A phenylalanine on a surface loop marks the middle of this site on the target, a bacterial heme-binding protein. Greasy patches lie around it, with charged side chains farther out. A 74-residue minibinder lays two helices across them.

Target sequence: MKTVPSLKLTEEGAATILQAALQKARSMKVIVSIAVVDDGGHLLAFMRNDGARLHTVPVALAKARSAALTRNPSGKKSPSGRDMDDHQALAITLAAGPGSIVTFPGGVPISVTGHFVGAVGVSGAKSEEDREIAEAGIAALGT

Starting binder: HNMITEEEVDALEDEKLSLQLQFFAALHAFQAEHGINPKVPLPPEIEDLYEAASAAEKAFDDAMDELEEQQAQQ

Predicted starting complex, target first:
């Protein structure tokens, strides 16, 4: 077979994810930037909370792009779930090339019925909270 | 007396984000010059910057935990 069917995240789906992630951030009383990207790592939706530090903007996008590229959460966990030390994390970041991998938590891939469709990146809260906010947004798709 | 302030937590957040972006920029510049070549060793300065960014992230996370605990006790 030369091609296979795939799914594409729509603007409505990206907006749903964004709003659910914003609600989670509000419930946690944290201030963040949230990026939603497609399966190519291109921006579909973005929100910066009032009061979020401006540096959270590029960092949230970088985390989303990393999760889209690897199809794994951004952070220091291997695809099998093992923790990586700083040396291992730096080595994989270097091997992947410029602008490809970020090992700071908060980027999470989106899959629907086994199809990879994009990713979410969050920056501005504690590292675990950034990941939880992203996961809450994705959960709103019913995935 | 040893209570963390919101100003101290804000400063730790700024430092974390600044170091993360400095690391991204330094690594990008190194890879633009040398590509993905395992025979070119990573400069110690970039490794130190990554470790500093990682330490700053932990310091911010810990400071946020401490601030939240203080506020919950009021």
């Amino acid at each position: 077979m030369k091609t296979v069917p795939s799914l594409k995240l729509t603007e409505e789906g990206a907006a749903t994810i964004l709003q659910a992630a914003l609600q989670k951030a509000r419930s946690m009383k944290v201030i963040v930037s949230i990026a939603v990207v497609d399966d190519g790592g291109h921006l579909l939706a973005f929100m910066r909370n009032d009061g979020a530090r401006l540096h959270t903007v590029p960092v949230a996008l970088a985390k989303a792009r990393s999760a889209a590229l690897t199809r794994n959460p951004s952070g220091k966990k291997s695809p099998s779930g093992r923790d990586m030390d700083d040396h291992q994390a730096l080595a994989i970041t270097l091997a992947a090339g410029p602008g490809s991998i970020v090992t700071f938590p908060g980027g999470v891939p989106i899959s629907v019925t086994g199809h990879f469709v994009g990713a979410v990146g969050v920056s501005g809260a504690k590292s675990e909270e950034d990941r939880e906010i992203a996961e809450a947004g994705i959960a709103a798709l019913g995935t | 007396h040893n209570m963390i302030t919101e100003e101290e937590v804000d400063a730790l957040e700024d430092e974390k984000l600044s170091l993360q972006l400095q690391f991204f920029a330094a690594l990008h510049a190194f890879q633009a010059e040398h590509g993905i070549n395992p025979k070119v060793p990573l400069p110690p300065e970039i490794e130190d910057l990554y470790e500093a960014a990682s330490a700053a992230e932990k310091a911010f996370d810990d400071a946020m935990d401490e601030l939240e605990e203080q506020q919950a006790q009021q």

Every structure and effect on binding here is a model's presumably reasonable guess, and none is measured.

## Round 1: K16M

What happens when K16M replaces a lysine on the binder's first helix with methionine?

Predicted affinity decreases. Lys16 only grazes the target's Ala125, and the variant cannot be placed reliably, so the contacts leave the loss unexplained.

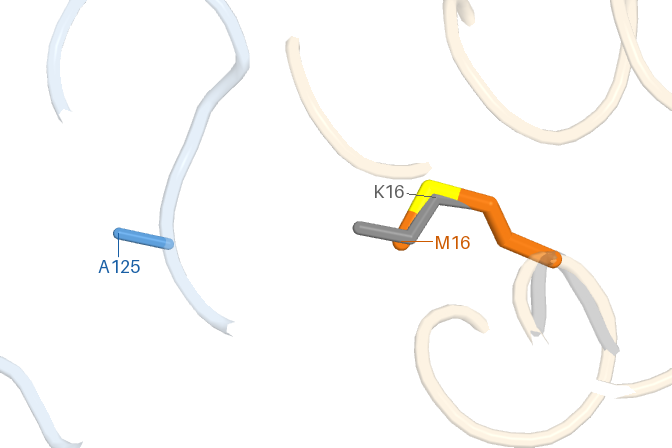
K16M beside the target's Ala125, with the old side chain gray, the new one orange and the target blue. In every panel, a dashed line is a polar contact in that particular model; some don't hold up in repeat predictions, and the text doesn't count them.

## Round 2: E68Q

Does removing a charge from the second helix with E68Q matter?

Computed binding holds steady. Glu68 forms a salt bridge with the target's Lys126 but sits near its like-charged Glu129. Glutamine hydrogen-bonds to both, perhaps giving up attraction and repulsion in equal measure.

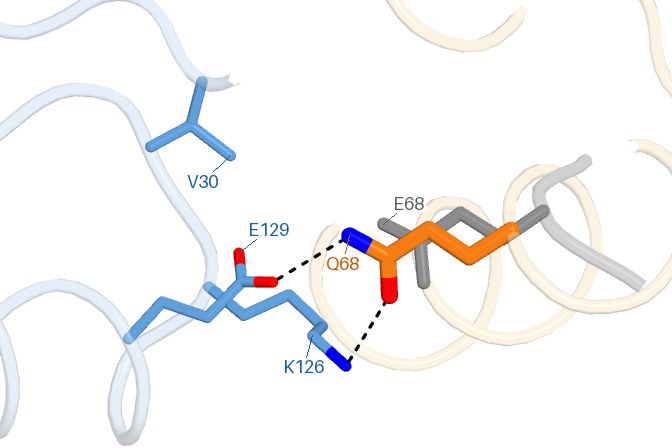
E68Q with the target's Val30, Lys126 and Glu129.

## Round 3: D65S

How does D65S fare, a turn earlier on that helix?

Predicted affinity is about the same. A hydrogen bond from serine replaces the salt bridge to the target's Lys126 and seems an adequate substitute.

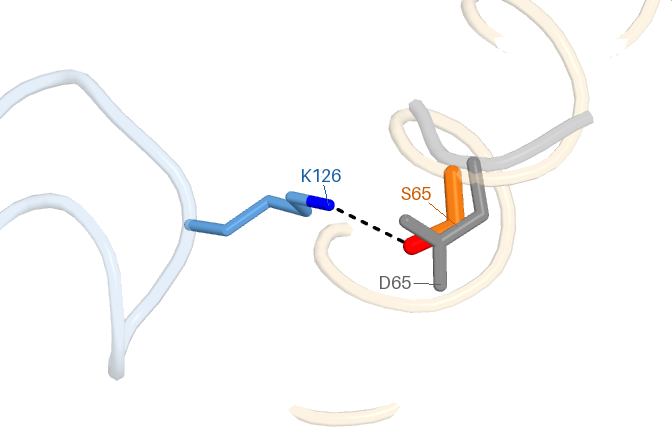
D65S next to the target's Lys126.

## Round 4: Y50F/M64L

What comes of dropping a hydroxyl and trading methionine for leucine in Y50F/M64L?

Computed binding goes down sharply, and the starting design remains the running best. Tyr50 lies against the target's Lys76, Asp86, Ala89 and Leu90 and hydrogen-bonds to its Thr103, while Met64 rests on its Lys126. With no dependable model of the new complex, neither change can be singled out.

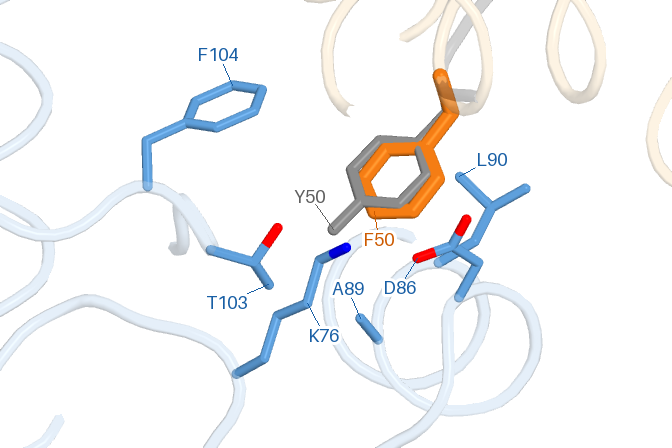
Y50F among the target's Lys76, Asp86, Ala89, Leu90, Thr103 and Phe104.

## Round 5: S54H

What if S54H puts a ring midway along the second helix?

Predicted affinity increases greatly, making this the running best. Serine offers just a hydrogen bond to the target's Lys76. Histidine nestles against the target's Lys76, Thr103 and central Phe104, and hydrogen-bonds to Thr103, while the binder's Tyr50 finds a hydrogen bond to the target's Asp86. The ring probably fills spare room while satisfying a polar neighbor.

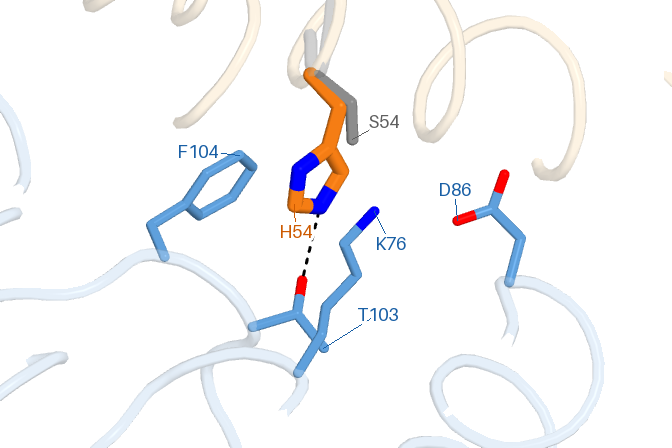
S54H with the target's Lys76, Asp86, Thr103 and Phe104.

## Round 6: F24V/F60H

How does the binder respond when F24V/F60H replaces two phenylalanines?

It is expected to be a weaker binder. Phe24 sits against the target's Ala62, Val102 and Phe104, a patch valine hardly reaches. Position 60 only skims the target with either ring. Lost bulk at 24 is the likelier cause, though the pairing leaves that open.

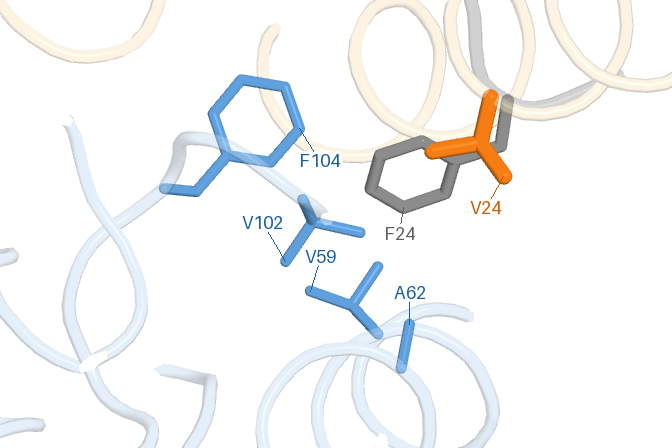
F24V facing the target's Val59, Ala62, Val102 and Phe104.

## Round 7: Q31Y/H54E

Where does Q31Y/H54E lead, with a new aromatic ring and a new acid?

Predicted affinity decreases steeply. Gln31 hydrogen-bonds to the backbone of the target's Leu94 and touches its Gly97 and Pro98, while His54 fits against its Thr103 and Phe104. Disturbing either fit could be responsible, as the variant has no trustworthy placement.

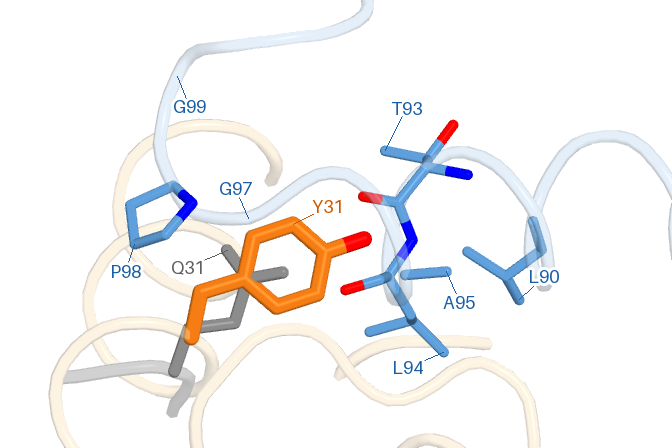
Q31Y, laid onto the earlier design's pose, near the target's Leu90, Thr93, Leu94, Ala95, Gly97, Pro98 and Gly99.

## Round 8: M64L

What does M64L do by itself?

Computed binding goes down. Both side chains lean on the target's Lys126, so the contacts offer no clear reason. Flexible methionine may follow the lysine's stalk better than branched leucine does.

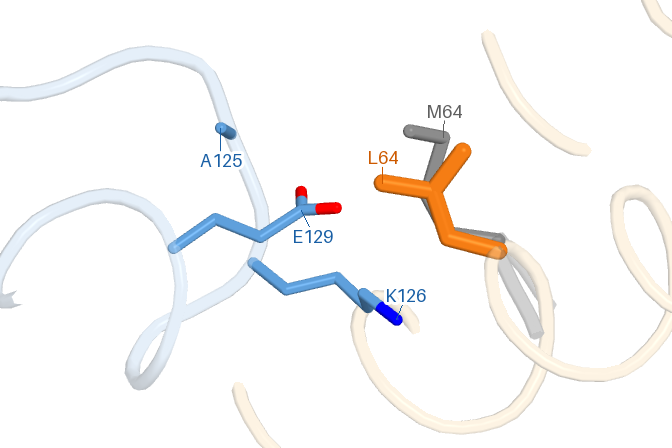
M64L beside the target's Ala125, Lys126 and Glu129.

## Round 9: D10E/S18D

Does lengthening one acid and adding another through D10E/S18D shift anything?

Predicted affinity stays level. Glu10 preserves the salt bridge to the target's Arg53, and position 18 merely brushes its His55 before and after.

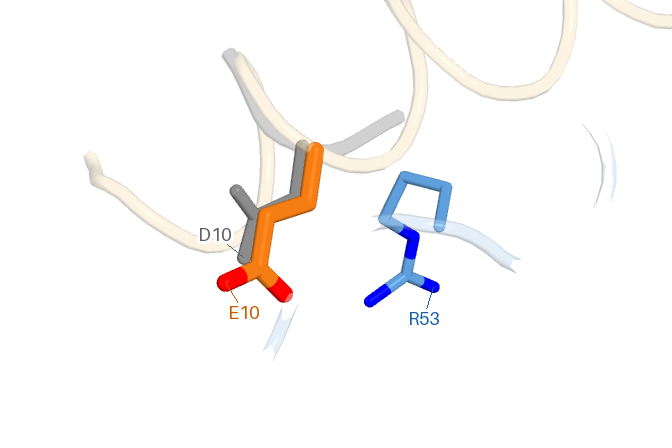
D10E opposite the target's Arg53.

## Round 10: L21K

What follows when L21K brings a positive charge to the first helix?

The variant is expected to be a much weaker binder. Leu21 tucks against the target's His55, Pro58 and Val59, and with lysine no convincing complex emerges. Burying a charge on this largely nonpolar patch is probably costly. The S54H design is still the running best.

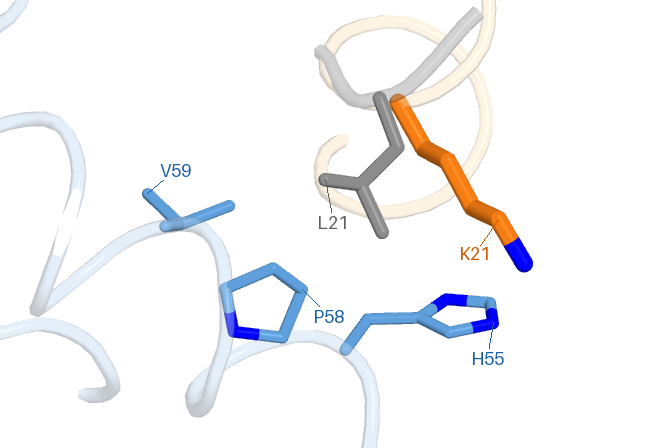
L21K with the target's His55, Pro58 and Val59.

## Round 11: Q20I/Y50F

How do the two less polar side chains of Q20I/Y50F perform?

Computed binding goes up, and both join the running best. Ile20 takes over glutamine's contact with the target's Phe104, plausibly a better match for that ring. Phe50 gives up the hydrogen bond to the target's Asp86 but lies against its Asp86, Ala89, Leu90 and Thr103. The binder's Glu47 also gains a hydrogen bond to the target's His87. Neither change earns sole credit, but the hydroxyl removed in round 4 appears dispensable in this setting.

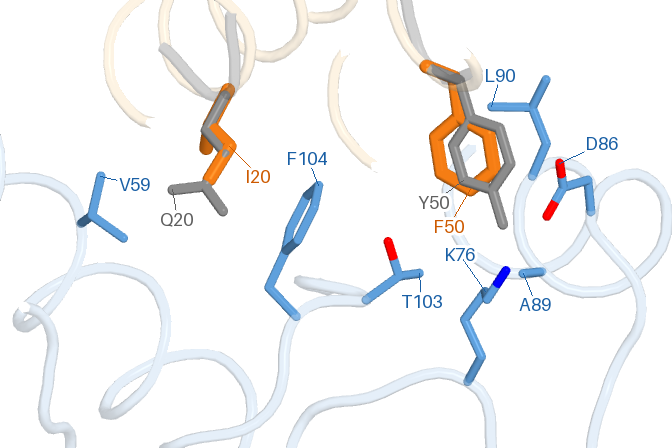
Q20I/Y50F among the target's Val59, Lys76, Asp86, Ala89, Leu90, Thr103 and Phe104.

## Round 12: F24M

What is the effect of F24M, which swaps a ring for a flexible chain?

Predicted affinity hardly moves. Methionine keeps contact with the target's Ala62 and loses its Val102, while small contacts appear elsewhere. Taken with round 6, this suggests that nonpolar reach matters more here than aromaticity.

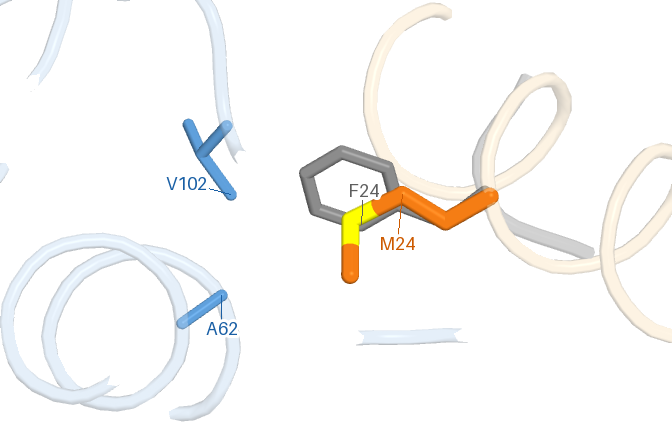
F24M facing the target's Ala62 and Val102.

## Round 13: I36T

And I36T, in the loop between the binder's helices?

Computed binding is essentially unchanged. Isoleucine touches the target's Ala95, Gly97 and Pro98, whereas threonine makes no lasting contact, so those interactions seem to add little.

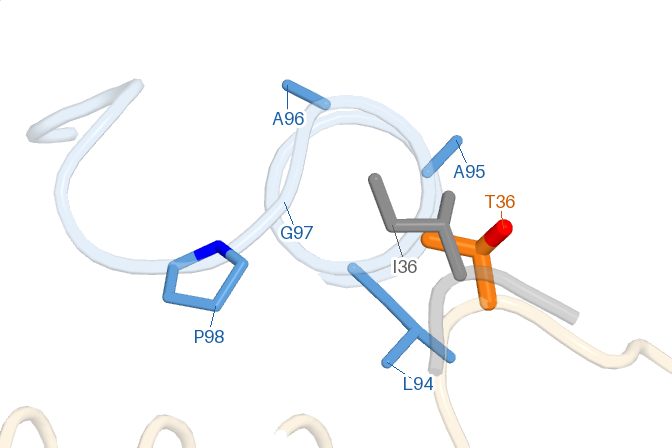
I36T near the target's Leu94, Ala95, Ala96, Gly97 and Pro98.

## Round 14: E13S

Does it make a difference when E13S turns a glutamate into serine?

The variant is expected to bind about as well. Glu13 rests against the target's Arg53, which serine scarcely reaches. The binder's Asp10 and Asp14 probably supply enough countercharge.

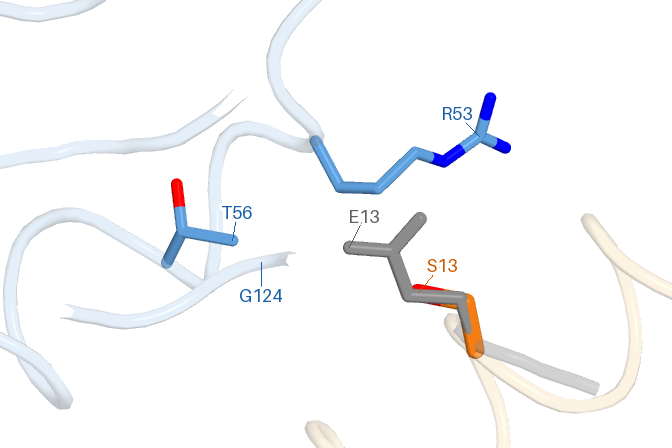
E13S with the target's Arg53, Thr56 and Gly124.

## Round 15: A53W

What happens when A53W exchanges a methyl group for a large aromatic side chain?

Computed binding goes down by a wide margin. Ala53 already meets the target's Phe104, and the tryptophan variant finds no reliable fit, likely for lack of room.

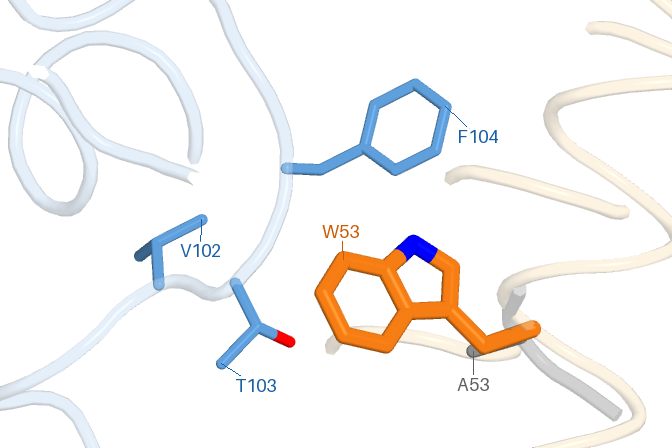
A53W beside the target's Val102, Thr103 and Phe104.

## Round 16: E13A/D61E

How does E13A/D61E turn out, removing one acid and extending another?

Predicted affinity decreases. Ala13 still touches the target's Arg53, and Glu61 retains aspartate's contact with its Lys126 and hydrogen bonds to its Ser127. Farther away, the binder's Glu47 loses its bond to the target's His87. Round 14 casts some suspicion on D61E, but the local contacts do not explain the drop.

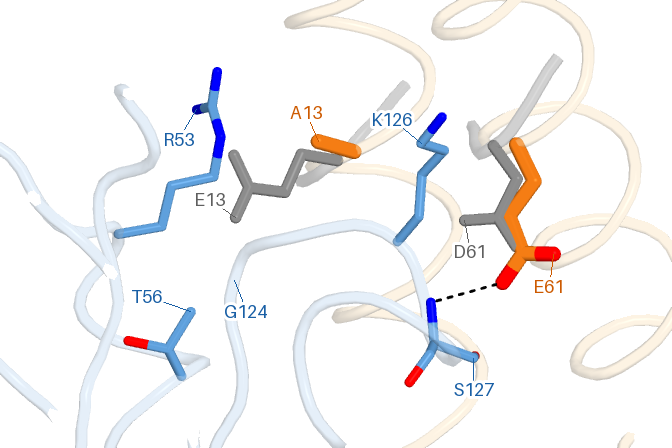
E13A/D61E with the target's Arg53, Thr56, Gly124, Lys126 and Ser127.

## What the target wants

The best design overall carries Q20I/Y50F/S54H and is expected to be a much stronger binder than the start.

Final binder: HNMITEEEVDALEDEKLSLILQFFAALHAFQAEHGINPKVPLPPEIEDLFEAAHAAEKAFDDAMDELEEQQAQQ

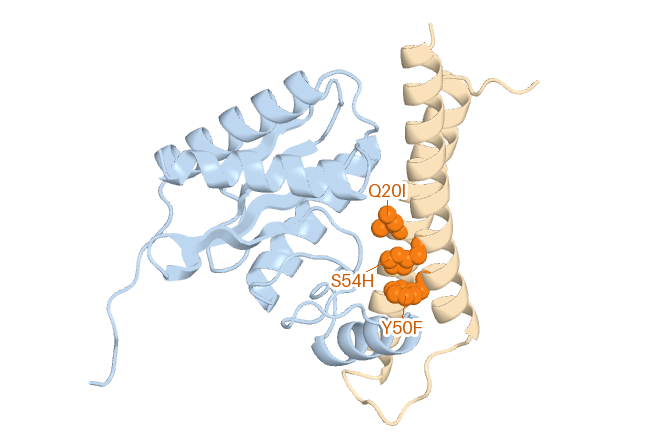
The whole final complex, with the target pale blue, the binder pale orange and the Q20I/Y50F/S54H side chains as orange spheres.

The predictions favor a close fit around the target's Thr103 and Phe104: above all histidine at binder position 54, with a small residue at 53 and the nonpolar pair Ile20 and Phe50. They also favor leucine at 21, a sizable hydrophobic side chain at 24 and methionine at 64. The case for keeping the hydrogen-bonding Gln31 and Asp61 rests only on paired changes.

At the edges, binder acids meet the target's Arg53 and Lys126, yet positions 10, 13, 65 and 68 each tolerate a polar substitute, as does loop position 36. The modelled outcomes argue against a positive charge at 21, bulk at 53, methionine at 16 and, less certainly, a short side chain at 24 or an acid at 54.